# Substitutions in a nanobody against a Shewanella GIN domain protein

A β-sheet face with mixed chemistry poses an awkward problem for a binder. At this site, isoleucines lay among glutamate, glutamine and threonine side chains, beside a short loop carrying a phenylalanine. A partner had to cover the greasy patches without leaving the polar groups buried and unpaired. The target was the auto-transporter adhesin head GIN domain-containing protein from Shewanella, possibly just one domain of it, and the binder was a 113-residue nanobody. Every structure and outcome here was computed, and none was measured.

Target sequence: MYQVFRSFCALASVILPLQLAFAADNNIRLVQSDLELELGCIKSTQALSIALTLPKVFALSQDRSSLIIQNNNHVVAKLSGEASIRKFTGEANVDWLQSLTEIENAELTLEAISFRTGNTAISQFNLEKHKNNLSTFSASCKL

Starting nanobody: QVQLQESGGGLVQPGGSLRLSCAASGTIVSEHNMGWYRQAPGKERELVASITVLGNIVYAESVEGRFTISRDNVKNTLYLQMNSLKPEDTAMYYCRDIDTDSWGQGTQVTVSS

Computed backbone of the complex, before any changes:
Amino acid sequence: MYQVFRSFCALASVILPLQLAFAADNNIRLVQSDLELELGCIKSTQALSIALTLPKVFALSQDRSSLIIQNNNHVVAKLSGEASIRKFTGEANVDWLQSLTEIENAELTLEAISFRTGNTAISQFNLEKHKNNLSTFSASCKL
Amino acid sequence: QVQLQESGGGLVQPGGSLRLSCAASGTIVSEHNMGWYRQAPGKERELVASITVLGNIVYAESVEGRFTISRDNVKNTLYLQMNSLKPEDTAMYYCRDIDTDSWGQGTQVTVSS
Repeated sequence: MYQVFRSFCALASVILPLQLAFAADNNIRLVQSDLELELGCIKSTQALSIALTLPKVFALSQDRSSLIIQNNNHVVAKLSGEASIRKFTGEANVDWLQSLTEIENAELTLEAISFRTGNTAISQFNLEKHKNNLSTFSASCKL
Repeated sequence: QVQLQESGGGLVQPGGSLRLSCAASGTIVSEHNMGWYRQAPGKERELVASITVLGNIVYAESVEGRFTISRDNVKNTLYLQMNSLKPEDTAMYYCRDIDTDSWGQGTQVTVSS
């Protein structure tokens, strides 16, 4: 059974990407160096949209992609999605985000890989620095 | 100057196995993102498998569970173990150093009864 949210992300056009977050109840945008993270949620479904802009071009247009998140050289999460140029987009749920924010003193390594090109982009995300903002965001999505 | 030399291709029956090797010089396979690509006649070149410096591995959906990418840092060699081969796996297979965008000359894999 193909999930509706993945279909929306997979079918979204480059000109007007149809992300769950554009109609979201809440959004947050975090910028850290050359990394930009946008999250949006829909309270009724607890769906979470994730848009991550990485510092290096790694994809062409609407490439299938994986985002792999490591903490201390251990994979703590893997997310399927799409990528264009420097941007990865994917779908998860609010509980997925909450479980990440519960990792103590996390300095995450984010690596996005394009299945079309094999190219990657990598960045570091200091989760501890943003933990309060992310926790407030995830709590607001559950209200 | 990165040089990549593929070997191990050939003719094999459906269900068979082959192991491709990519001997590298001018680069260190454990310090670069490396990949195997393939191109069948009349088709675009596609990623088959990649392994990153961090050790993350990605497979094309069509080969997951059947193919295994690995590397031997002592021999400076990248491998692709191909099991349960199918006729649609017939293609020229290329090794690539992704970070330098360097390619080998390719090795032909033909799966036919």

Numbering is sequential along each chain and follows no antibody scheme.

In the starting model, the binder's CDR2 lay across the target's strands. Thr52 hydrogen-bonded to target Glu111, and Asn56 to target Gln70 and Glu111, while Leu54 and Val58 covered hydrophobic side chains. Binder Asn33 in CDR1 bonded to target Thr120. The binder's framework residues Tyr37 and Leu47, with CDR3 residues Arg96 and Ile98, met the target from Phe115 to Asn119. This design was the first running best.

## Round 1: V53I

The V53I variant was set against the running best, and its predicted binding was inferior. Binder Val53, in CDR2, had made no steady contact with the target, and the variant could not be placed with confidence. The contacts did not explain why an extra carbon mattered.

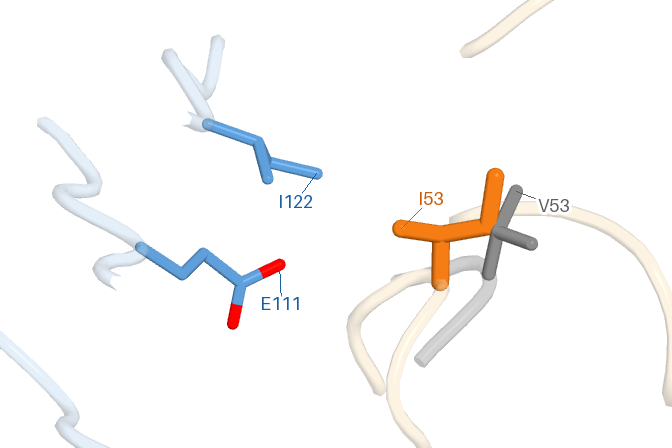
V53I near target Glu111 and Ile122, with the old side chain in gray, the new one in orange and target residues in blue. Dashes in these pictures mark polar contacts in a single prediction; the text counts only contacts that most of the models share.

## Round 2: T52S

With T52S in the binder, predicted affinity fell. Thr52 had both hydrogen-bonded to target Glu111 and rested against it, whereas the serine variant gave no reliable pose. Serine keeps the hydroxyl but lacks the methyl, which may have supplied packing and held the hydroxyl in position.

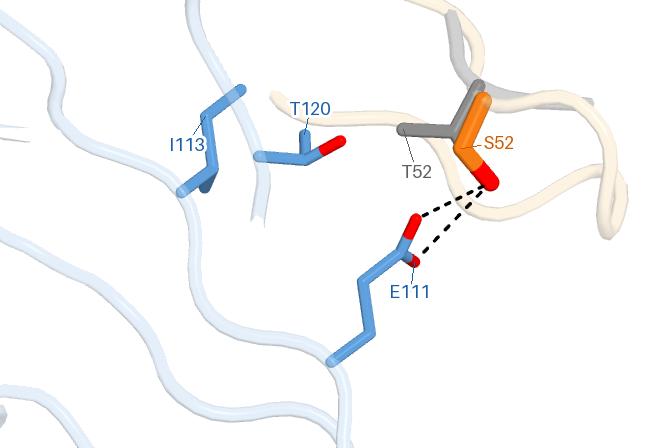
T52S with target Glu111, Ile113 and Thr120.

## Round 3: I98M

The computed outcome for I98M, compared with the running best, was a large loss. In CDR3, Ile98 had lain against target Gly118 and Asn119. No dependable pose emerged with methionine, whose longer, more flexible chain perhaps fitted poorly so close to the target's backbone.

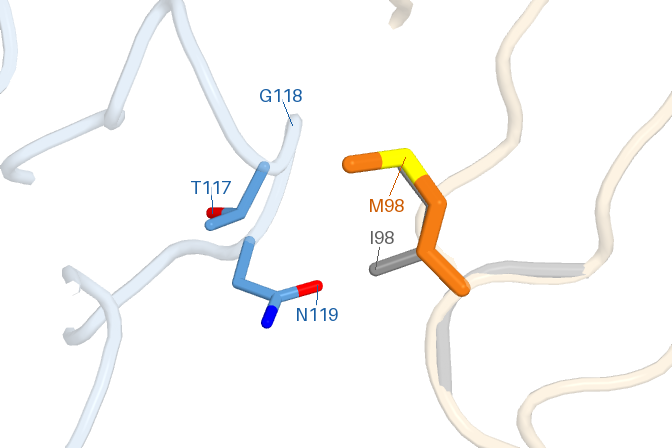
I98M, laid onto the earlier design's pose, with target Thr117, Gly118 and Asn119.

## Round 4: S50E, I57T and I98V

The variant carrying S50E, I57T and I98V was predicted to bind less well than the running best. In CDR2, Ser50 had only grazed target Ile113, and Ile57 had just reached target Lys78. The variant's pose was uncertain. A carboxylate beside a hydrophobic residue could have been costly, as could trimming binder Ile98 where it met target Gly118 and Asn119, but the effects could not be separated.

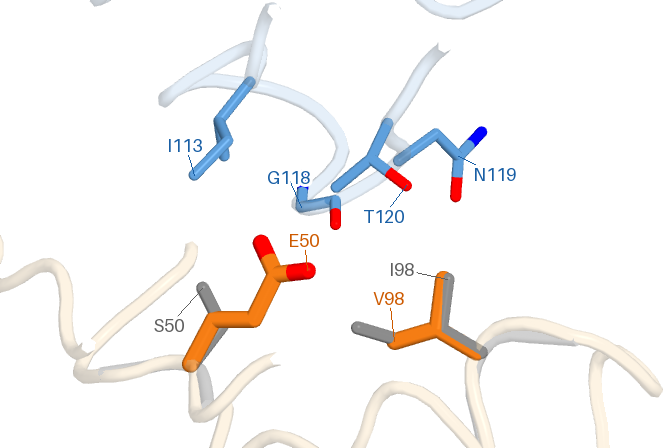
I98V and S50E, laid onto the earlier design's pose, with target Ile113, Gly118, Asn119 and Thr120.

## Round 5: N56R

When N56R went into the binder, modelled affinity dropped sharply. Asn56 had sat against target Ile68 while hydrogen-bonding to target Gln70 and Glu111. The arginine variant had no trustworthy pose. Although arginine can pair with glutamate, it was probably too long for a space that a short amide had filled.

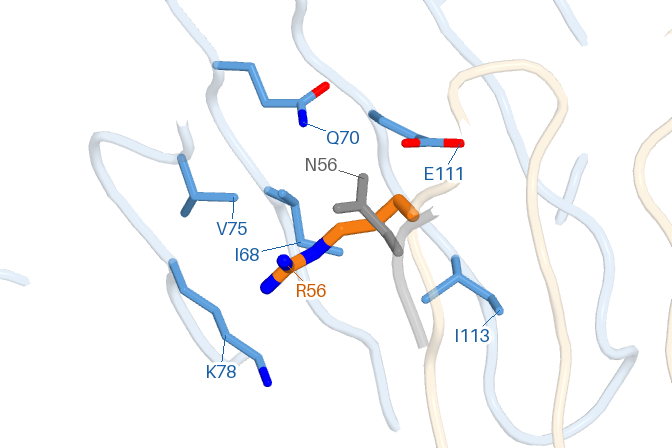
N56R with target Ile68, Gln70, Val75, Lys78, Glu111 and Ile113.

## Round 6: V58R

For V58R, the predicted result was a loss. Val58 had covered target Ile113 and Phe115, and its replacement left the complex without a convincing arrangement. A charged group would probably pay to shed water against this hydrophobic patch and get little in return.

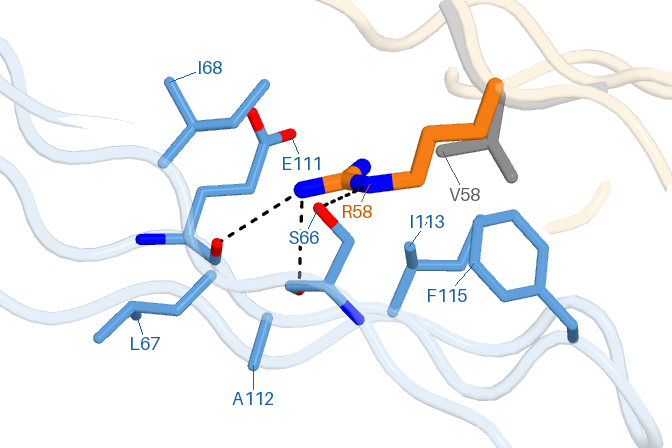
V58R with target Ser66, Ile68, Glu111, Ile113 and Phe115 among the residues drawn.

## Round 7: E31R

Set against the running best, E31R was computed to be the weaker binder. Glu31, in CDR1, had no lasting contact with the target, and the charge-reversed variant could not be positioned reliably. No local interaction accounted for the result.

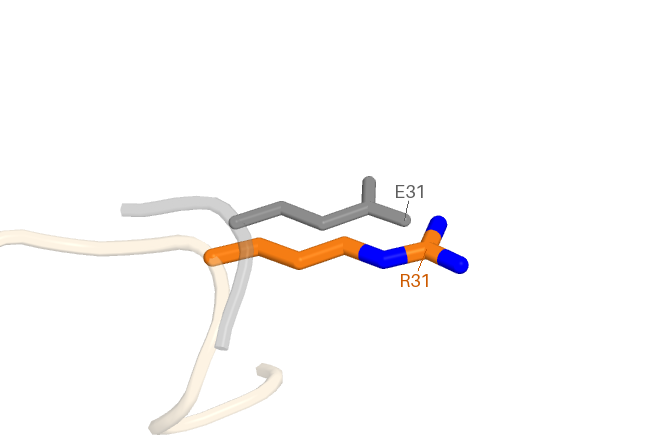
E31R, with no target residue close enough to be drawn.

## Round 8: L54P, Y59E and I98M

With L54P, Y59E and I98M together, expected affinity fell steeply. Binder Leu54 had covered target Ile122, Tyr59 had brushed target Phe115, and Ile98 had met target Gly118 and Asn119. No credible pose remained. Since I98M alone had been very damaging, this round said little about the proline or the glutamate.

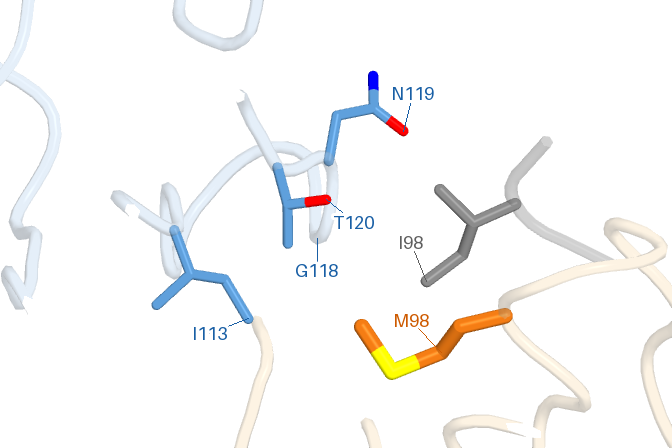
I98M in the combined variant, with target Ile113, Gly118, Asn119 and Thr120.

## Round 9: L54I

The predicted outcome for L54I was a large gain. Leu54 had touched only target Ile122. Ile54 kept that contact, also leaned on target Glu111, and hydrogen-bonded through its backbone to target Gln70. The residues are isomers, so branching nearer the backbone may have seated this part of CDR2 better.

The gain came even though binder Tyr37 lost its hydrogen bond to the target Thr117 backbone, Arg96 its bond to target Asn119, and Leu47 its contact with target Gly118. L54I was carried forward.

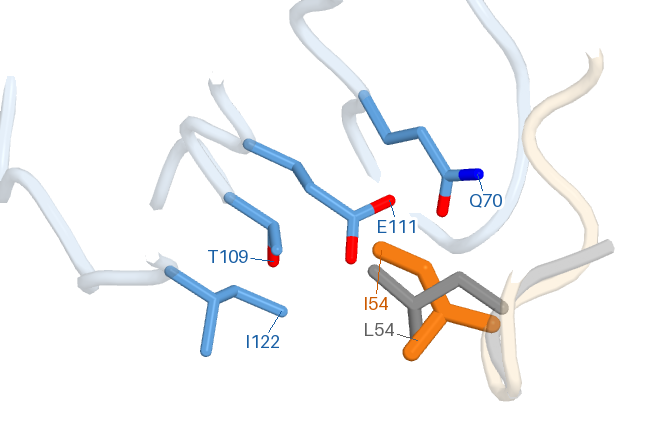
L54I with target Gln70, Thr109, Glu111 and Ile122.

## Round 10: V58F

The V58F variant was compared with the new running best, and its modelled binding was superior. Valine had reached target Ile113 and Phe115, and phenylalanine extended that coverage to target Ser66, Ile68 and Glu111. The broad, uncharged ring apparently filled space across neighboring strands. Binder Thr52 lost contact with target Ile113, and the Ile57 backbone gave up a hydrogen bond to target Lys78. V58F joined L54I in the running best.

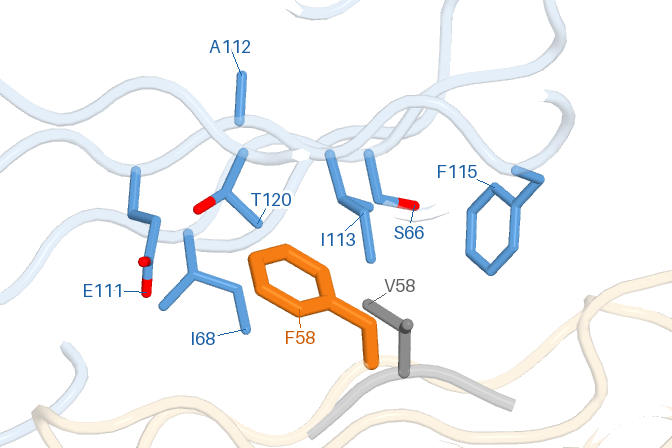
V58F with target Ser66, Ile68, Glu111, Ala112, Ile113, Phe115 and Thr120.

## Round 11: T52K

Putting T52K into the binder greatly lowered predicted affinity. In place of threonine's hydrogen bond and packing with target Glu111, lysine formed a salt bridge to it and a hydrogen bond to target Thr120. Binder Leu47 and Ala60 also gained contacts with target Phe115.

However, binder Asn33 lost its own bond to target Thr120, and Ile54 came away from target Glu111 and Ile122. The long side chain seemed to win its charge pair at the expense of its neighbors' fit.

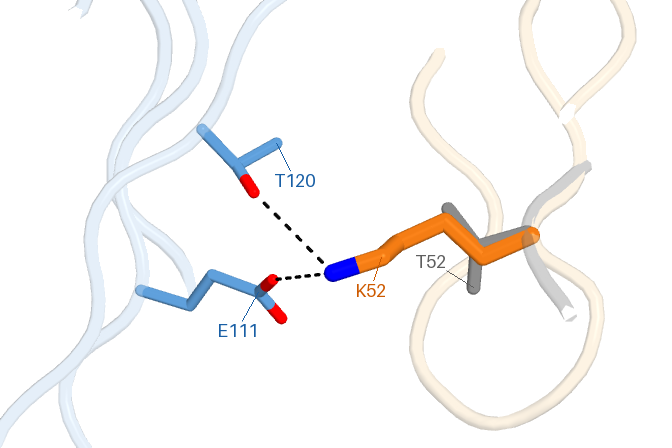
T52K with target Glu111 and Thr120, the old binder laid onto the new pose.

## Round 12: N56Q

Relative to the running best, N56Q was a large computed loss. Gln56 lay against target Ile68 and Glu111 but did not reproduce asparagine's hydrogen bonds to target Gln70 and Glu111. Binder Thr52 also lost its hold on target Glu111, and Asn33 its bond to target Thr120. The amide was unchanged, so the extra methylene probably pushed it out of register.

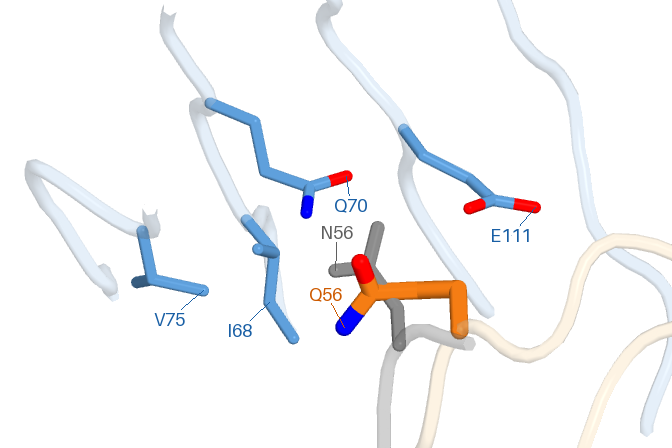
N56Q with target Ile68, Gln70, Val75 and Glu111.

## Round 13: H32T, V53T and I98P

The variant with H32T, V53T and I98P was predicted to bind better than the running best. Binder positions 32 (CDR1) and 53 made no steady target contact before or after. Ile98 by then only skimmed target Gly118 and Asn119, and Pro98 just brushed the latter.

The new contacts arose in the framework. Tyr37 settled on target Gly118, Glu44 formed a salt bridge with target Arg116, and Leu47 made a backbone-to-backbone hydrogen bond with target Phe115. Altered loop shapes may have allowed this, but no single substitution could be credited. All three were carried forward.

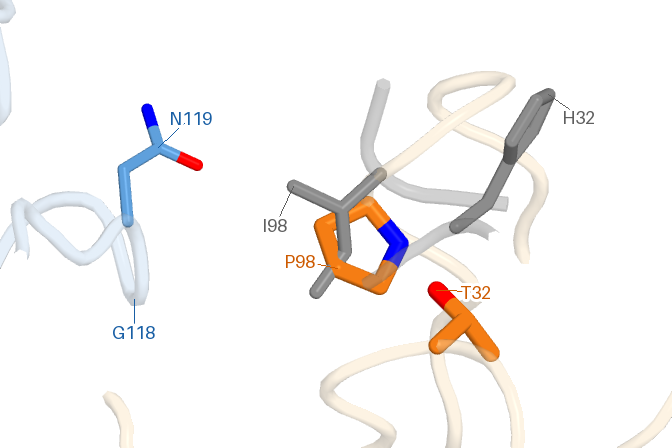
I98P and H32T with target Gly118 and Asn119.

## Round 14: I54K

With I54K in the binder, expected affinity declined. Lys54 still touched target Ile122, but it lost isoleucine's contact with target Glu111 and formed no salt bridge there. Binder Glu44 also parted from target Arg116, and Leu47 from target Gly118. A compact, branched side chain seemed to suit this spot better than a flexible, charged one.

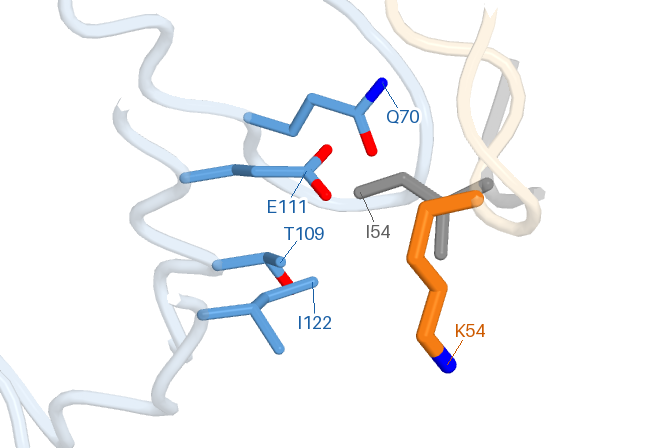
I54K with target Gln70, Thr109, Glu111 and Ile122.

## Round 15: N56V

The modelled outcome for N56V was a heavy loss. Valine kept only the contact with target Ile68, having no polar side-chain group to offer target Gln70 or Glu111. Binder Ile54 lost its contact with target Glu111, and Leu47 with target Gly118. Together with the glutamine result, this suggested that the position needed short reach and hydrogen bonding at once.

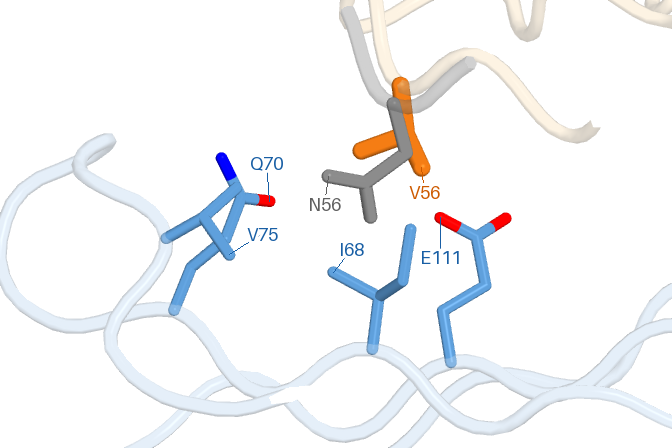
N56V with target Ile68, Gln70, Val75 and Glu111.

## Round 16: I54L, G55S and F58V

Set against the running best, the variant with I54L, G55S and F58V was far inferior in predicted binding. Leu54 touched target Glu111 and Ile122 as isoleucine had, so those contacts alone did not explain isoleucine's earlier advantage. Binder position 55 had no steady contact as glycine or serine. Val58 retained target Ile113 and Phe115 but no longer reached target Ser66, Ile68 or Glu111.

Binder Ile57 regained its backbone bond to target Lys78 and Pro98 met target Gly118, while framework contacts with target Ile113, Arg116 and Gly118 were lost. Undoing two earlier gains plausibly drove the decline, and the effect of G55S remained unresolved.

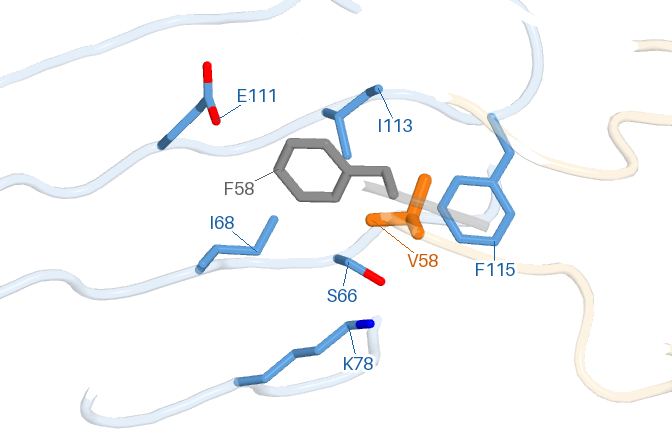
F58V with target Ser66, Ile68, Lys78, Glu111, Ile113 and Phe115.

## Round 17: N56R

When N56R was put into the current running best, predicted affinity fell sharply, as it had in the starting design. Asn56 had been nestled against target Ile68 and Gln70, bonding to target Gln70 and Glu111. Arginine again yielded no reliable pose, so the changes around it had apparently not made room for it.

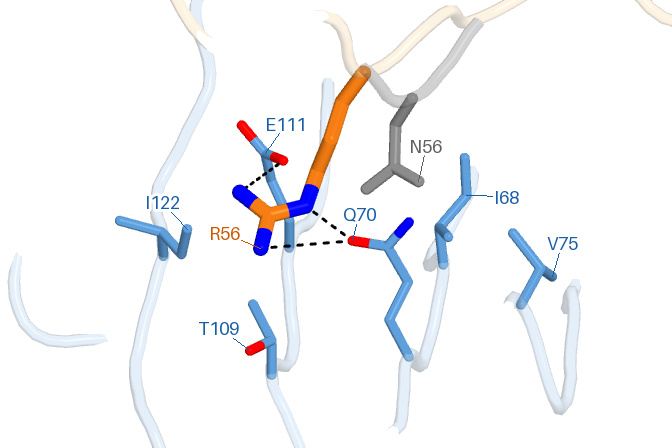
N56R with target Ile68, Gln70, Val75, Thr109, Glu111 and Ile122.

## The overall best design

The best design came from round 13 and carried H32T, V53T, L54I, V58F and I98P. It was predicted to bind far better than the starting nanobody, and its interface was modelled with confidence.

Final nanobody: QVQLQESGGGLVQPGGSLRLSCAASGTIVSETNMGWYRQAPGKERELVASITTIGNIFYAESVEGRFTISRDNVKNTLYLQMNSLKPEDTAMYYCRDPDTDSWGQGTQVTVSS

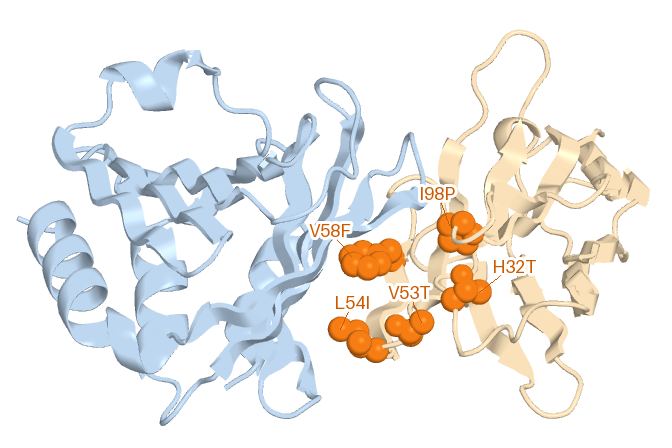
The whole final complex, with the target in pale blue, the binder in pale orange and the side chains that differ from the start as orange spheres.

## What this target wants from a binder

The predictions favored a closely fitted CDR2. At binder position 58 they preferred a broad aromatic side chain over target Ile68, Ile113 and Phe115, and at 54 an isoleucine against target Glu111 and Ile122. Between those hydrophobic contacts they favored short polar residues: Thr52 bonding to target Glu111, and Asn56 to target Gln70 and Glu111. Every replacement tried at 52 or 56 lowered predicted affinity, even the conservative ones.

Around that core, the best model paired binder Asn33 with target Thr120, and Arg96 with target Asn119 and the Thr117 backbone. The framework shared the interface, with Tyr37, Leu47 and Ala60 covering target Ile113, Phe115 and Gly118 between them. Binder Glu44 and Glu64 formed salt bridges to target Arg116 and Lys78, respectively. None of these supporting positions was varied.

The predictions disfavored lysine at binder positions 52 and 54 and arginine at 56 and 58, despite the nearby target Glu111. They also disfavored methionine at 98, where proline was tolerated alongside threonines at 32 and 53. Overall, they favored side chains whose shape and reach fitted the sheet over long ones that merely offered an opposite charge.